Side-chain requirements of a nanobody designed against a DUF4268 protein

The target was a DUF4268 domain-containing protein from a viral metagenome.

Target sequence: MNKTSKKDFDFFVAETSYWLVRLNLQDYGVVFVHMELESEKTQAWVEVSLKDKIATFGLSVDWDWMTPSNYYLSKSAFHECCELMLYKLHDSLTKFYSYKYVNEMRHEVIRTLESVLFEPYWNEKEKKRKRK

Starting nanobody, numbered sequentially along its chain: QVQLQESGGGLVQSGGSLRLSCAASRNIFSFPVMGWYRQAPGNQRELVASISRYGDTYYVDSVKGRFTISRDIAENTVYLQMNSLNPEDTAVYYCKGKRALYGIASAYWGKGTQVTVSS

Co-folded model of the target and the binder:
């Protein structure tokens, strides 16, 4: 079973903080937690209070079948920042549409953002690391 | 605070089915994960199944294919459909919600419902 270390958590925090700036999400108060979440499919998550303007980003200790490489830690950080960005829209839309439908549409948007924002970022970061 | 209340337990013959319900006093979407645990006499409480906020499910190997976790967000209820029950499934079943919204991990447990499977 694969587990995330404190070093992995520190990296997740750094990558999340980078994307919070890039996605203009700095108006949230941000908290980070590193704990076991009894779901092997959940590598990371975000909890949001729109009322208090607080977002808590979590990194799961248990990654079971997935190795917590820097790529996957960074991609998880980006993914959860996208979830925060879309949280109010998702919350509003579920008043009119089924949860399944809104969830599918939200993930379609996030997959697109991963392709056009995250992957180029990661490729450039890897090129710089290798030139050293 | 969040209150969780289980129902649907009982006595059932081997091979039978039960459906457990967990009613929550607040919006279950606010939990990144909710799940069902069980505790047989003399054992530690163990995870059985979980469901993420977005519907991703997980099952321990001993229940895969027999148990199904689901939810109704509008009714603030999580379900566990248990089919093909055997005596090894006998336990008290607990509903759990876990969150860390303000940086402190909090677990919310129901009182439990007894499931007894006779041979």
């Amino acid at each position: 079973m694969n587990k995330t270390s404190k070093k992995d958590f520190d990296f997740f925090v750094a990558e999340t903080s980078y994307w919070l700036v890039r996605l203009n999400l700095q108006d949230y108060g941000v908290v980070f937690v590193h704990m076991e979440l009894e779901s092997e499919k959940t590598q990371a998550w975000v909890e949001v209070s729109l009322k208090d303007k607080i977002a808590t980003f979590g990194l799961s200790v248990d990654w079971d079948w997935m190795t917590p490489s820097n790529y996957y830690l960074s991609k998880s950080a980006f993914h959860e920042c996208c979830e925060l960005m879309l949280y109010k829209l998702h919350d509003s839309l579920t008043k009119f549409y089924s949860y399944k439908y809104v969830n599918e549409m939200r993930h379609e948007v996030i997959r697109t953002l991963e392709s056009v924002l995250f992957e180029p970022y990661w490729n450039e970061k890897e090129k710089k690391r290798k030139r050293k | 605070q969040v209150q969780l209340q289980e129902s649907g337990g009982g006595l059932v013959q081997s091979g039978g089915s039960l459906r457990l319900s967990c009613a929550a006093s607040r919006n279950i979407f606010s939990f990144p994960v909710m799940g069902w645990y069980r505790q047989a006499p003399g054992n530690q409480r163990e995870l059985v199944a979980s469901i993420s906020r977005y519907g991703d499910t997980y099952y321990v190997d001993s229940v895969k294919g027999r148990f199904t976790i689901s939810r109704d967000i509008a009714e603030n209820t999580v379900y566990l459909q248990m089919n093909s029950l055997n005596p090894e499934d006998t336990a008290v079943y607990y509903c759990k919600g876990k969150r860390a919204l303000y940086g402190i991990a909090s677990a919310y447990w129901g009182k439990g419902t007894q499931v007894t499977v006779s041979s």

All structures and changes in binding were computed, and none was checked by experiment.

The first mutant, P32F in CDR1, was far less likely to bind than the starting design, by the model. The binder's Pro32 had rested against Trp45 and Glu47 of the target, whereas phenylalanine yielded no reliable complex. The site may have depended on the compact shape and rigid backbone of proline. The starting design remained the reference, the best design so far.

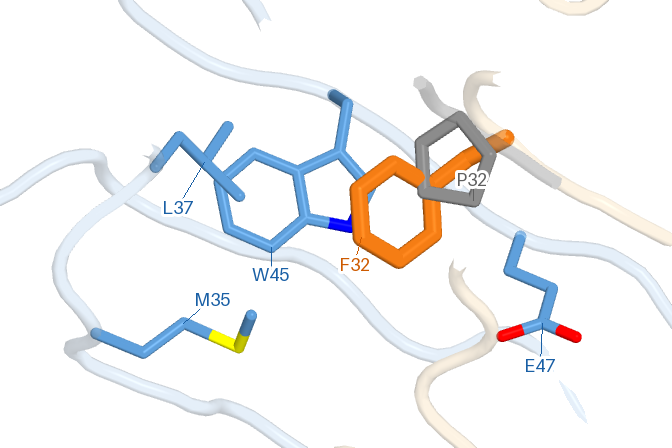
The P32F edit beside target Met35, Leu37, Trp45 and Glu47, with the old side chain in gray, the new in orange and target residues in blue. Each close-up shows one of several predicted models, with close polar atoms joined by dashes; the discussion ignores those that don't recur across predictions.

With P32Y, predicted binding was also greatly reduced. The nanobody again could not be placed with confidence, suggesting that a hydroxyl did nothing to fit an aromatic ring against target Trp45 and Glu47.

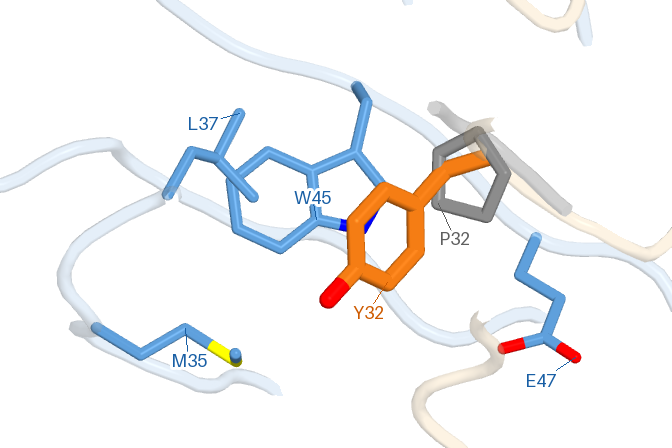
The P32Y edit with target Met35, Leu37, Trp45 and Glu47.

The CDR2 edit Y54F left predicted binding essentially unchanged and was not kept. The binder's Tyr54 had hydrogen-bonded to target Glu83 and lain against Glu83, Arg106 and His107. Phenylalanine instead met target His90, Asn103 and Arg106, with a backbone hydrogen bond to Asn103, while binder Asp56 lost touch with target Lys41. The hydroxyl therefore seemed dispensable.

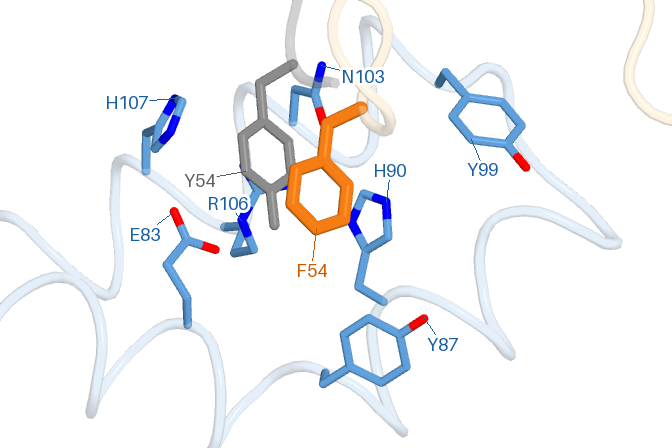
The Y54F edit among target Glu83, His90, Asn103, Arg106 and His107.

The F29L edit in CDR1 improved predicted binding, and this mutant became the reference. The binder's Phe29 had touched target Tyr87, His90 and Tyr99, of which leucine retained only Tyr99. Binder Arg53 gave up its hydrogen bond to the backbone of target Val46, but packed and hydrogen-bonded with Tyr87 and formed a salt bridge with Asp91. Binder Tyr54 left target Glu83. Removing the ring may have allowed CDR2 to settle differently against the helical surface.

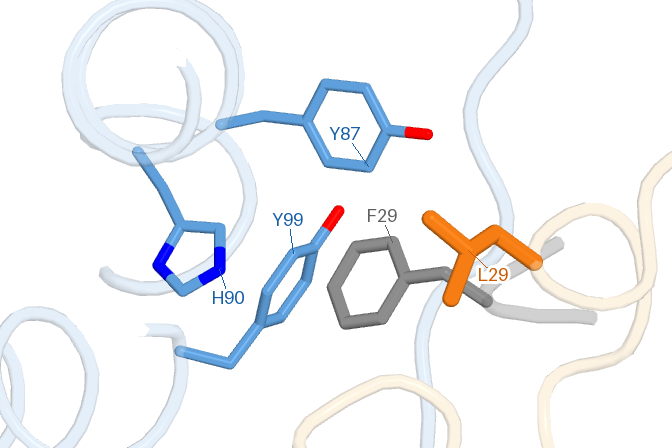
The F29L edit with target Tyr87, His90 and Tyr99.

Adding Y54D made the nanobody more likely to bind, by the model, and the edit was carried forward. In the reference, binder Tyr54 had lain against target His90, Asn103 and Arg106. Aspartate formed a salt bridge with Arg106 and a hydrogen bond with target Tyr99, a gain that plausibly outweighed its proximity to the like-charged Glu83. Binder Arg53 exchanged target Tyr87 and Asp91 for its earlier bond to Val46 and a backbone hydrogen bond to Tyr99.

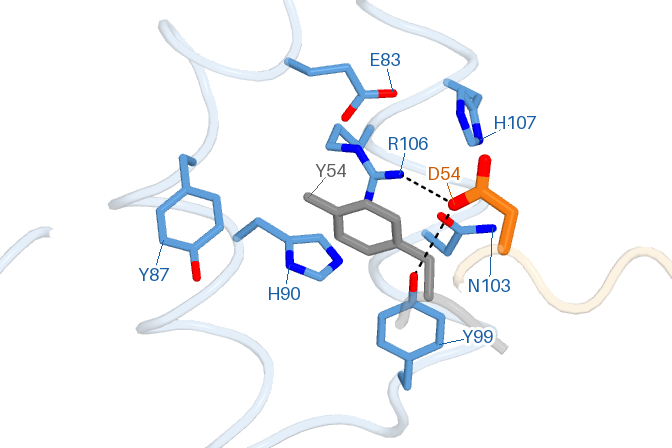
The Y54D edit among target Glu83, Tyr99, Asn103 and Arg106.

Predicted binding was improved by Y58G, also in CDR2, and the mutant became the reference. The binder's Tyr58 had leaned on target Glu40, whereas glycine made no consistent contact. That loss did not explain the gain, although a more flexible backbone might have contributed.

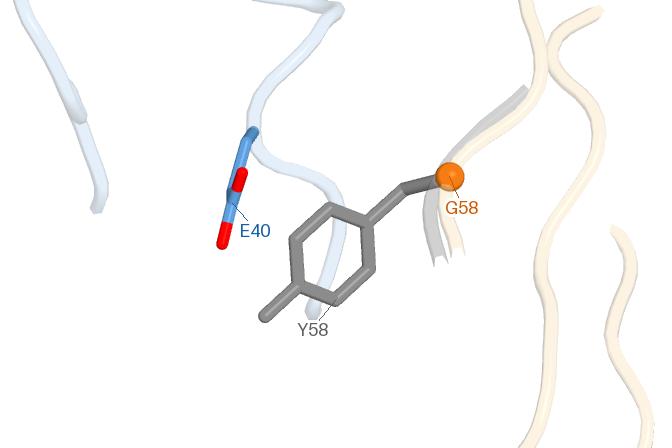
The Y58G edit beside target Glu40.

For L29A, predicted binding was about the same, and the reference kept its leucine. Alanine still reached target Tyr99, so a methyl group appeared sufficient for this CDR1 contact.

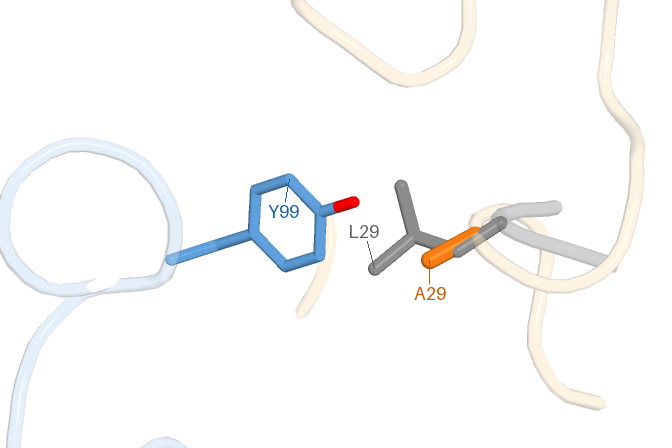
The L29A edit beside target Tyr99.

The CDR3 mutant G103S was much less likely to bind, by the model. The binder's Gly103 had only grazed target Val31, Val33 and Thr56, yet serine gave no dependable placement. The loop may have needed a backbone conformation favored by glycine, or lacked room for a side chain against the target's strands.

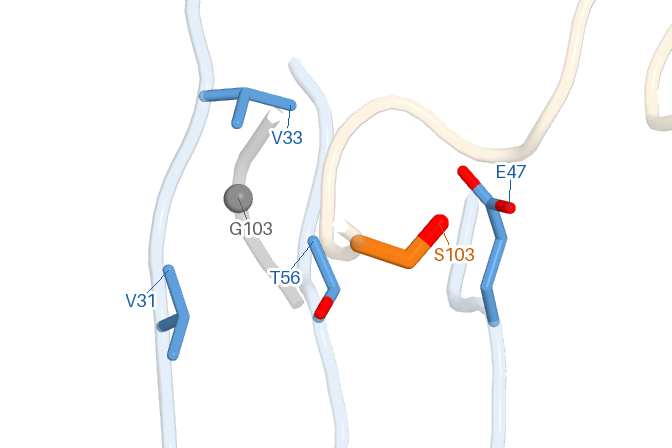
The G103S mutant overlaid on the reference pose, with target Val31, Val33, Glu47 and Thr56.

The CDR2 edit R53Y sharply reduced predicted binding. The binder's Arg53 had hydrogen-bonded to the backbone of target Val46 and, through its own backbone, to target Tyr99. With tyrosine, the complex was too uncertain to interpret. A rigid, neutral ring was probably a poor substitute for a long, flexible, positively charged hydrogen-bond donor.

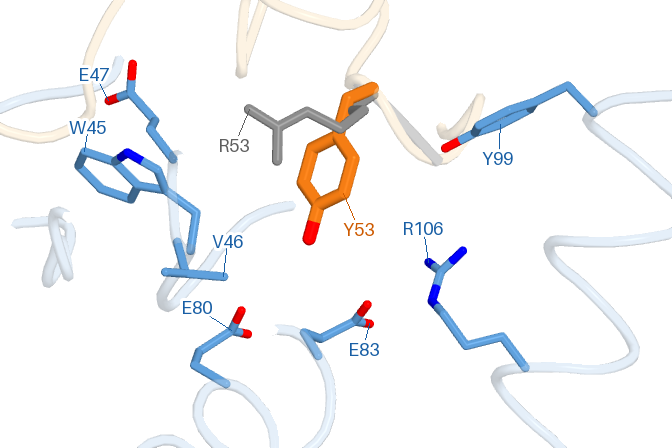
The R53Y mutant overlaid on the reference pose, with target Trp45, Val46, Glu47, Glu83 and Tyr99.

With R99L in CDR3, predicted binding was greatly reduced. The binder's Arg99 had merely brushed target Met35 and Glu47, as did leucine. Elsewhere, binder Leu101 lost its packing with target Ser49, and binder Asp54 moved away from target Glu83. These shifts hardly explained so large an effect, but losing a positive charge near the acidic Glu47 may have mattered.

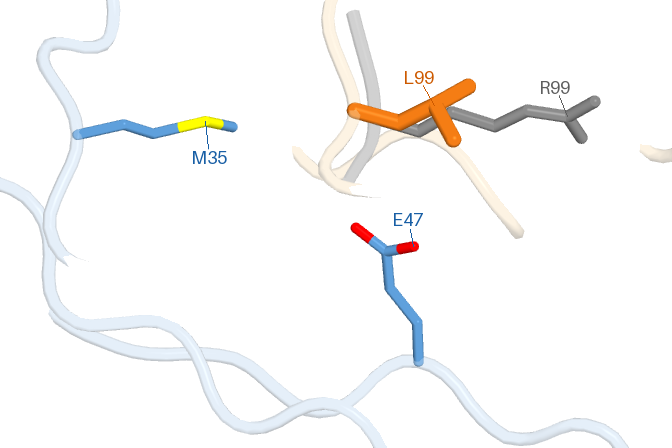
The R99L edit with target Met35 and Glu47.

The reversion D54Y was less likely to bind, by the model, and aspartate was retained. Tyrosine packed against target Glu83 and His107, removing the like-charge pairing with Glu83 but also the salt bridge to Arg106. In CDR3, binder Leu101 took over the backbone hydrogen bond to target Thr56 from Tyr102, which also lost its packing with target Asp52. The result supported the inference that the salt bridge was worth the nearby repulsion.

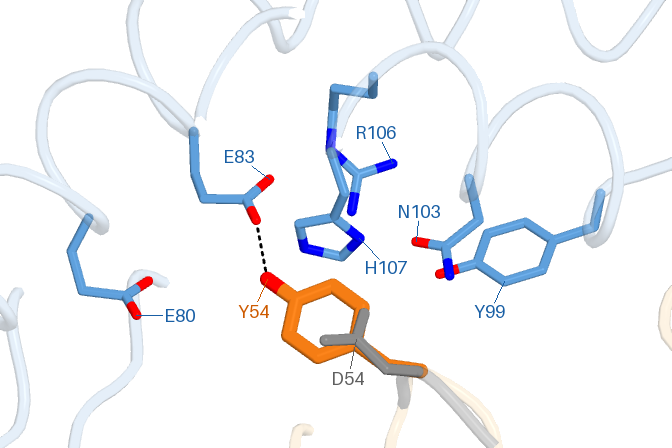
The D54Y edit among target Glu83, Asn103, Arg106 and His107.

Predicted binding was effectively unchanged by L101H in CDR3, which was not adopted. The binder's Leu101 had lain along target Glu47, Val48 and Ser49 and bonded to Glu47 through its backbone; histidine made only a hydrogen bond to Glu47. Binder Tyr102 and Gly103 gained hydrogen bonds to target Ser49 and Thr56, respectively. Meanwhile, binder Pro32 lost target Glu47, and binder Ala100 lost both Met35 and its backbone bond to Glu47. The gains and losses apparently balanced.

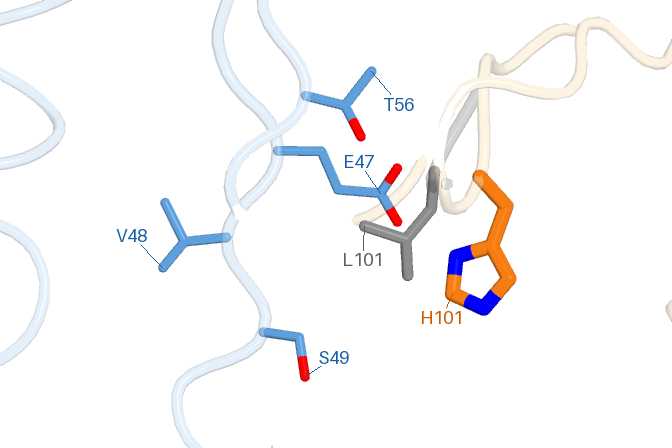
The L101H edit with target Glu47, Val48, Ser49 and Thr56.

The neighboring edit A100T left the nanobody far less likely to bind, by the model. The binder's Ala100 had sat against target Val33 and Met35 while its backbone hydrogen-bonded to Glu47. No credible complex emerged with threonine, whose branched, polar side chain may have fitted poorly in this close, hydrophobic contact.

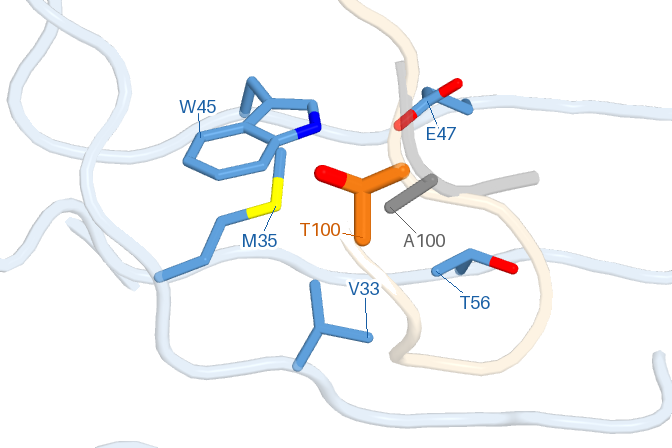
The A100T mutant overlaid on the reference pose, with target Val33, Met35, Trp45 and Glu47.

P32G caused a large reduction in predicted binding. In the reference, binder Pro32 had nestled against target Leu37, Trp45 and Glu47, and glycine gave no trustworthy placement. Since both larger and smaller residues had fared badly, proline probably supplied a particular combination of close fit and loop rigidity.

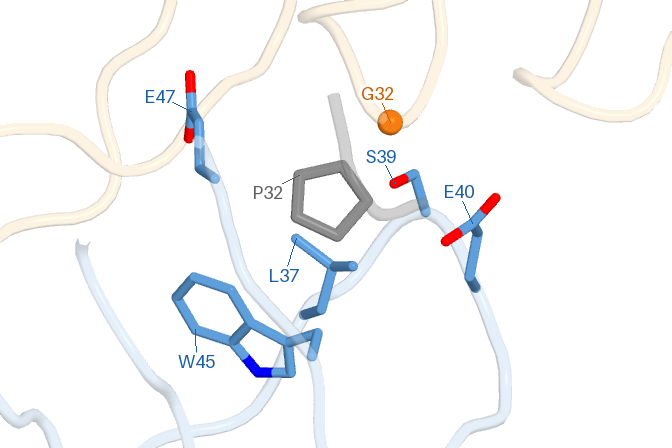
The P32G edit with target Leu37, Trp45 and Glu47.

The next mutant combined L29A and V33I in CDR1 with S52N and T57E in CDR2. Predicted binding was improved, and it became the reference. Binder Ala29 preserved the contact with target Tyr99, and binder Ile33, like the valine before it, packed against target Leu37 and Ser39. The binder's Ser52 and Thr57 had scarcely reached the target, whereas Asn52 hydrogen-bonded to target Thr42 and the Glu57 backbone to target Lys41. These bonds offered a plausible explanation, but no single edit could be credited; only L29A had been tested alone, with little effect.

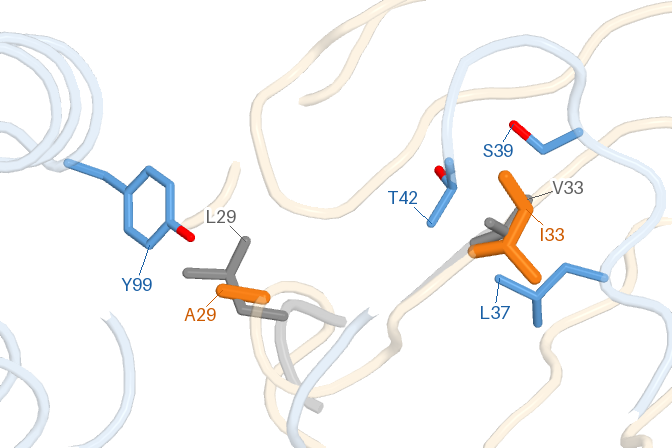
The V33I and L29A edits with target Leu37, Ser39, Thr42 and Tyr99.

The CDR3 edit R99K left predicted binding about the same and was not kept. The binder's arginine had lightly touched target Met35 and Glu47, and lysine only Glu47, while binder Tyr102 lost its packing with target Ser49 and Asp52. Tolerance of lysine, but not of leucine, suggested that positive charge mattered more here than direct contact.

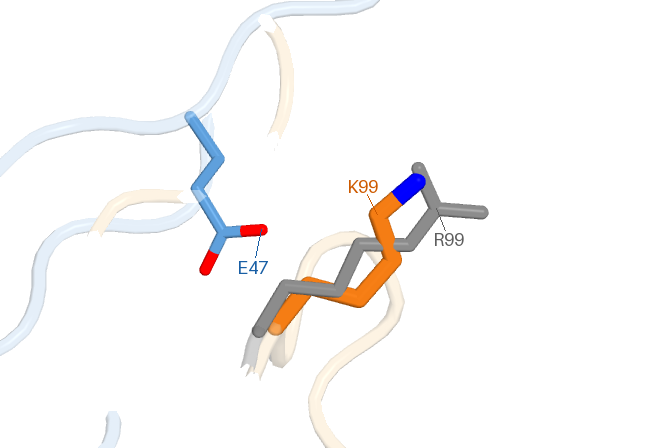
The R99K edit beside target Glu47.

The best design overall carried F29A, V33I, S52N, Y54D, T57E and Y58G. By the model, it was far more likely to bind than the starting nanobody, and its interface was predicted with confidence.

Final sequence: QVQLQESGGGLVQSGGSLRLSCAASRNIASFPIMGWYRQAPGNQRELVASINRDGDEGYVDSVKGRFTISRDIAENTVYLQMNSLNPEDTAVYYCKGKRALYGIASAYWGKGTQVTVSS

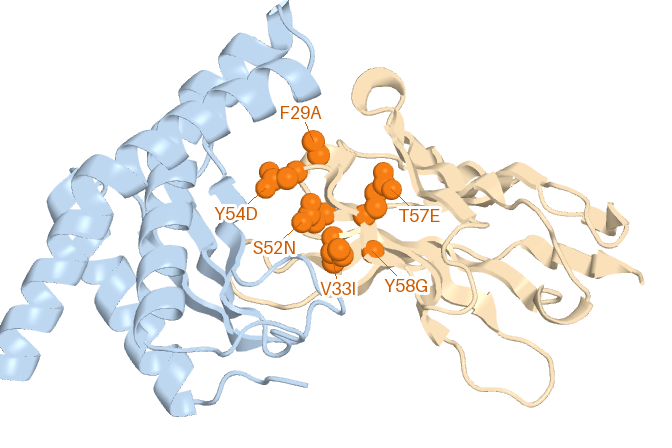
The final complex, with the target in pale blue, the binder in pale orange and side chains differing from the start as orange spheres.

Against the target's strands, the predictions favored a close fit: binder Pro32 on target Leu37, Trp45 and Glu47, binder Ala100 on target Val33 and Met35, and glycine at binder position 103. A positive residue, arginine or lysine, was preferred at binder position 99 near target Glu47, while position 101 accepted leucine or histidine. The binder's Tyr37, Lys96, Lys98 and Tyr102 made polar contacts with the target's acidic loop residues Glu36, Glu38 and Asp52, but were never varied.

Toward the helices, the predictions favored aspartate at binder position 54, paired with target Arg106, and leucine or alanine at position 29 against target Tyr99. They also favored retaining binder Arg53 and placing glycine at position 58. Binder Ile33, Asn52 and Glu57, facing the target loop from Leu37 to Thr42, were supported only as part of a combination. The changes they disfavored were replacing Pro32, enlarging Ala100 or Gly103, removing the charge at position 99, and placing aromatic rings at binder positions 29, 53, 54 or 58.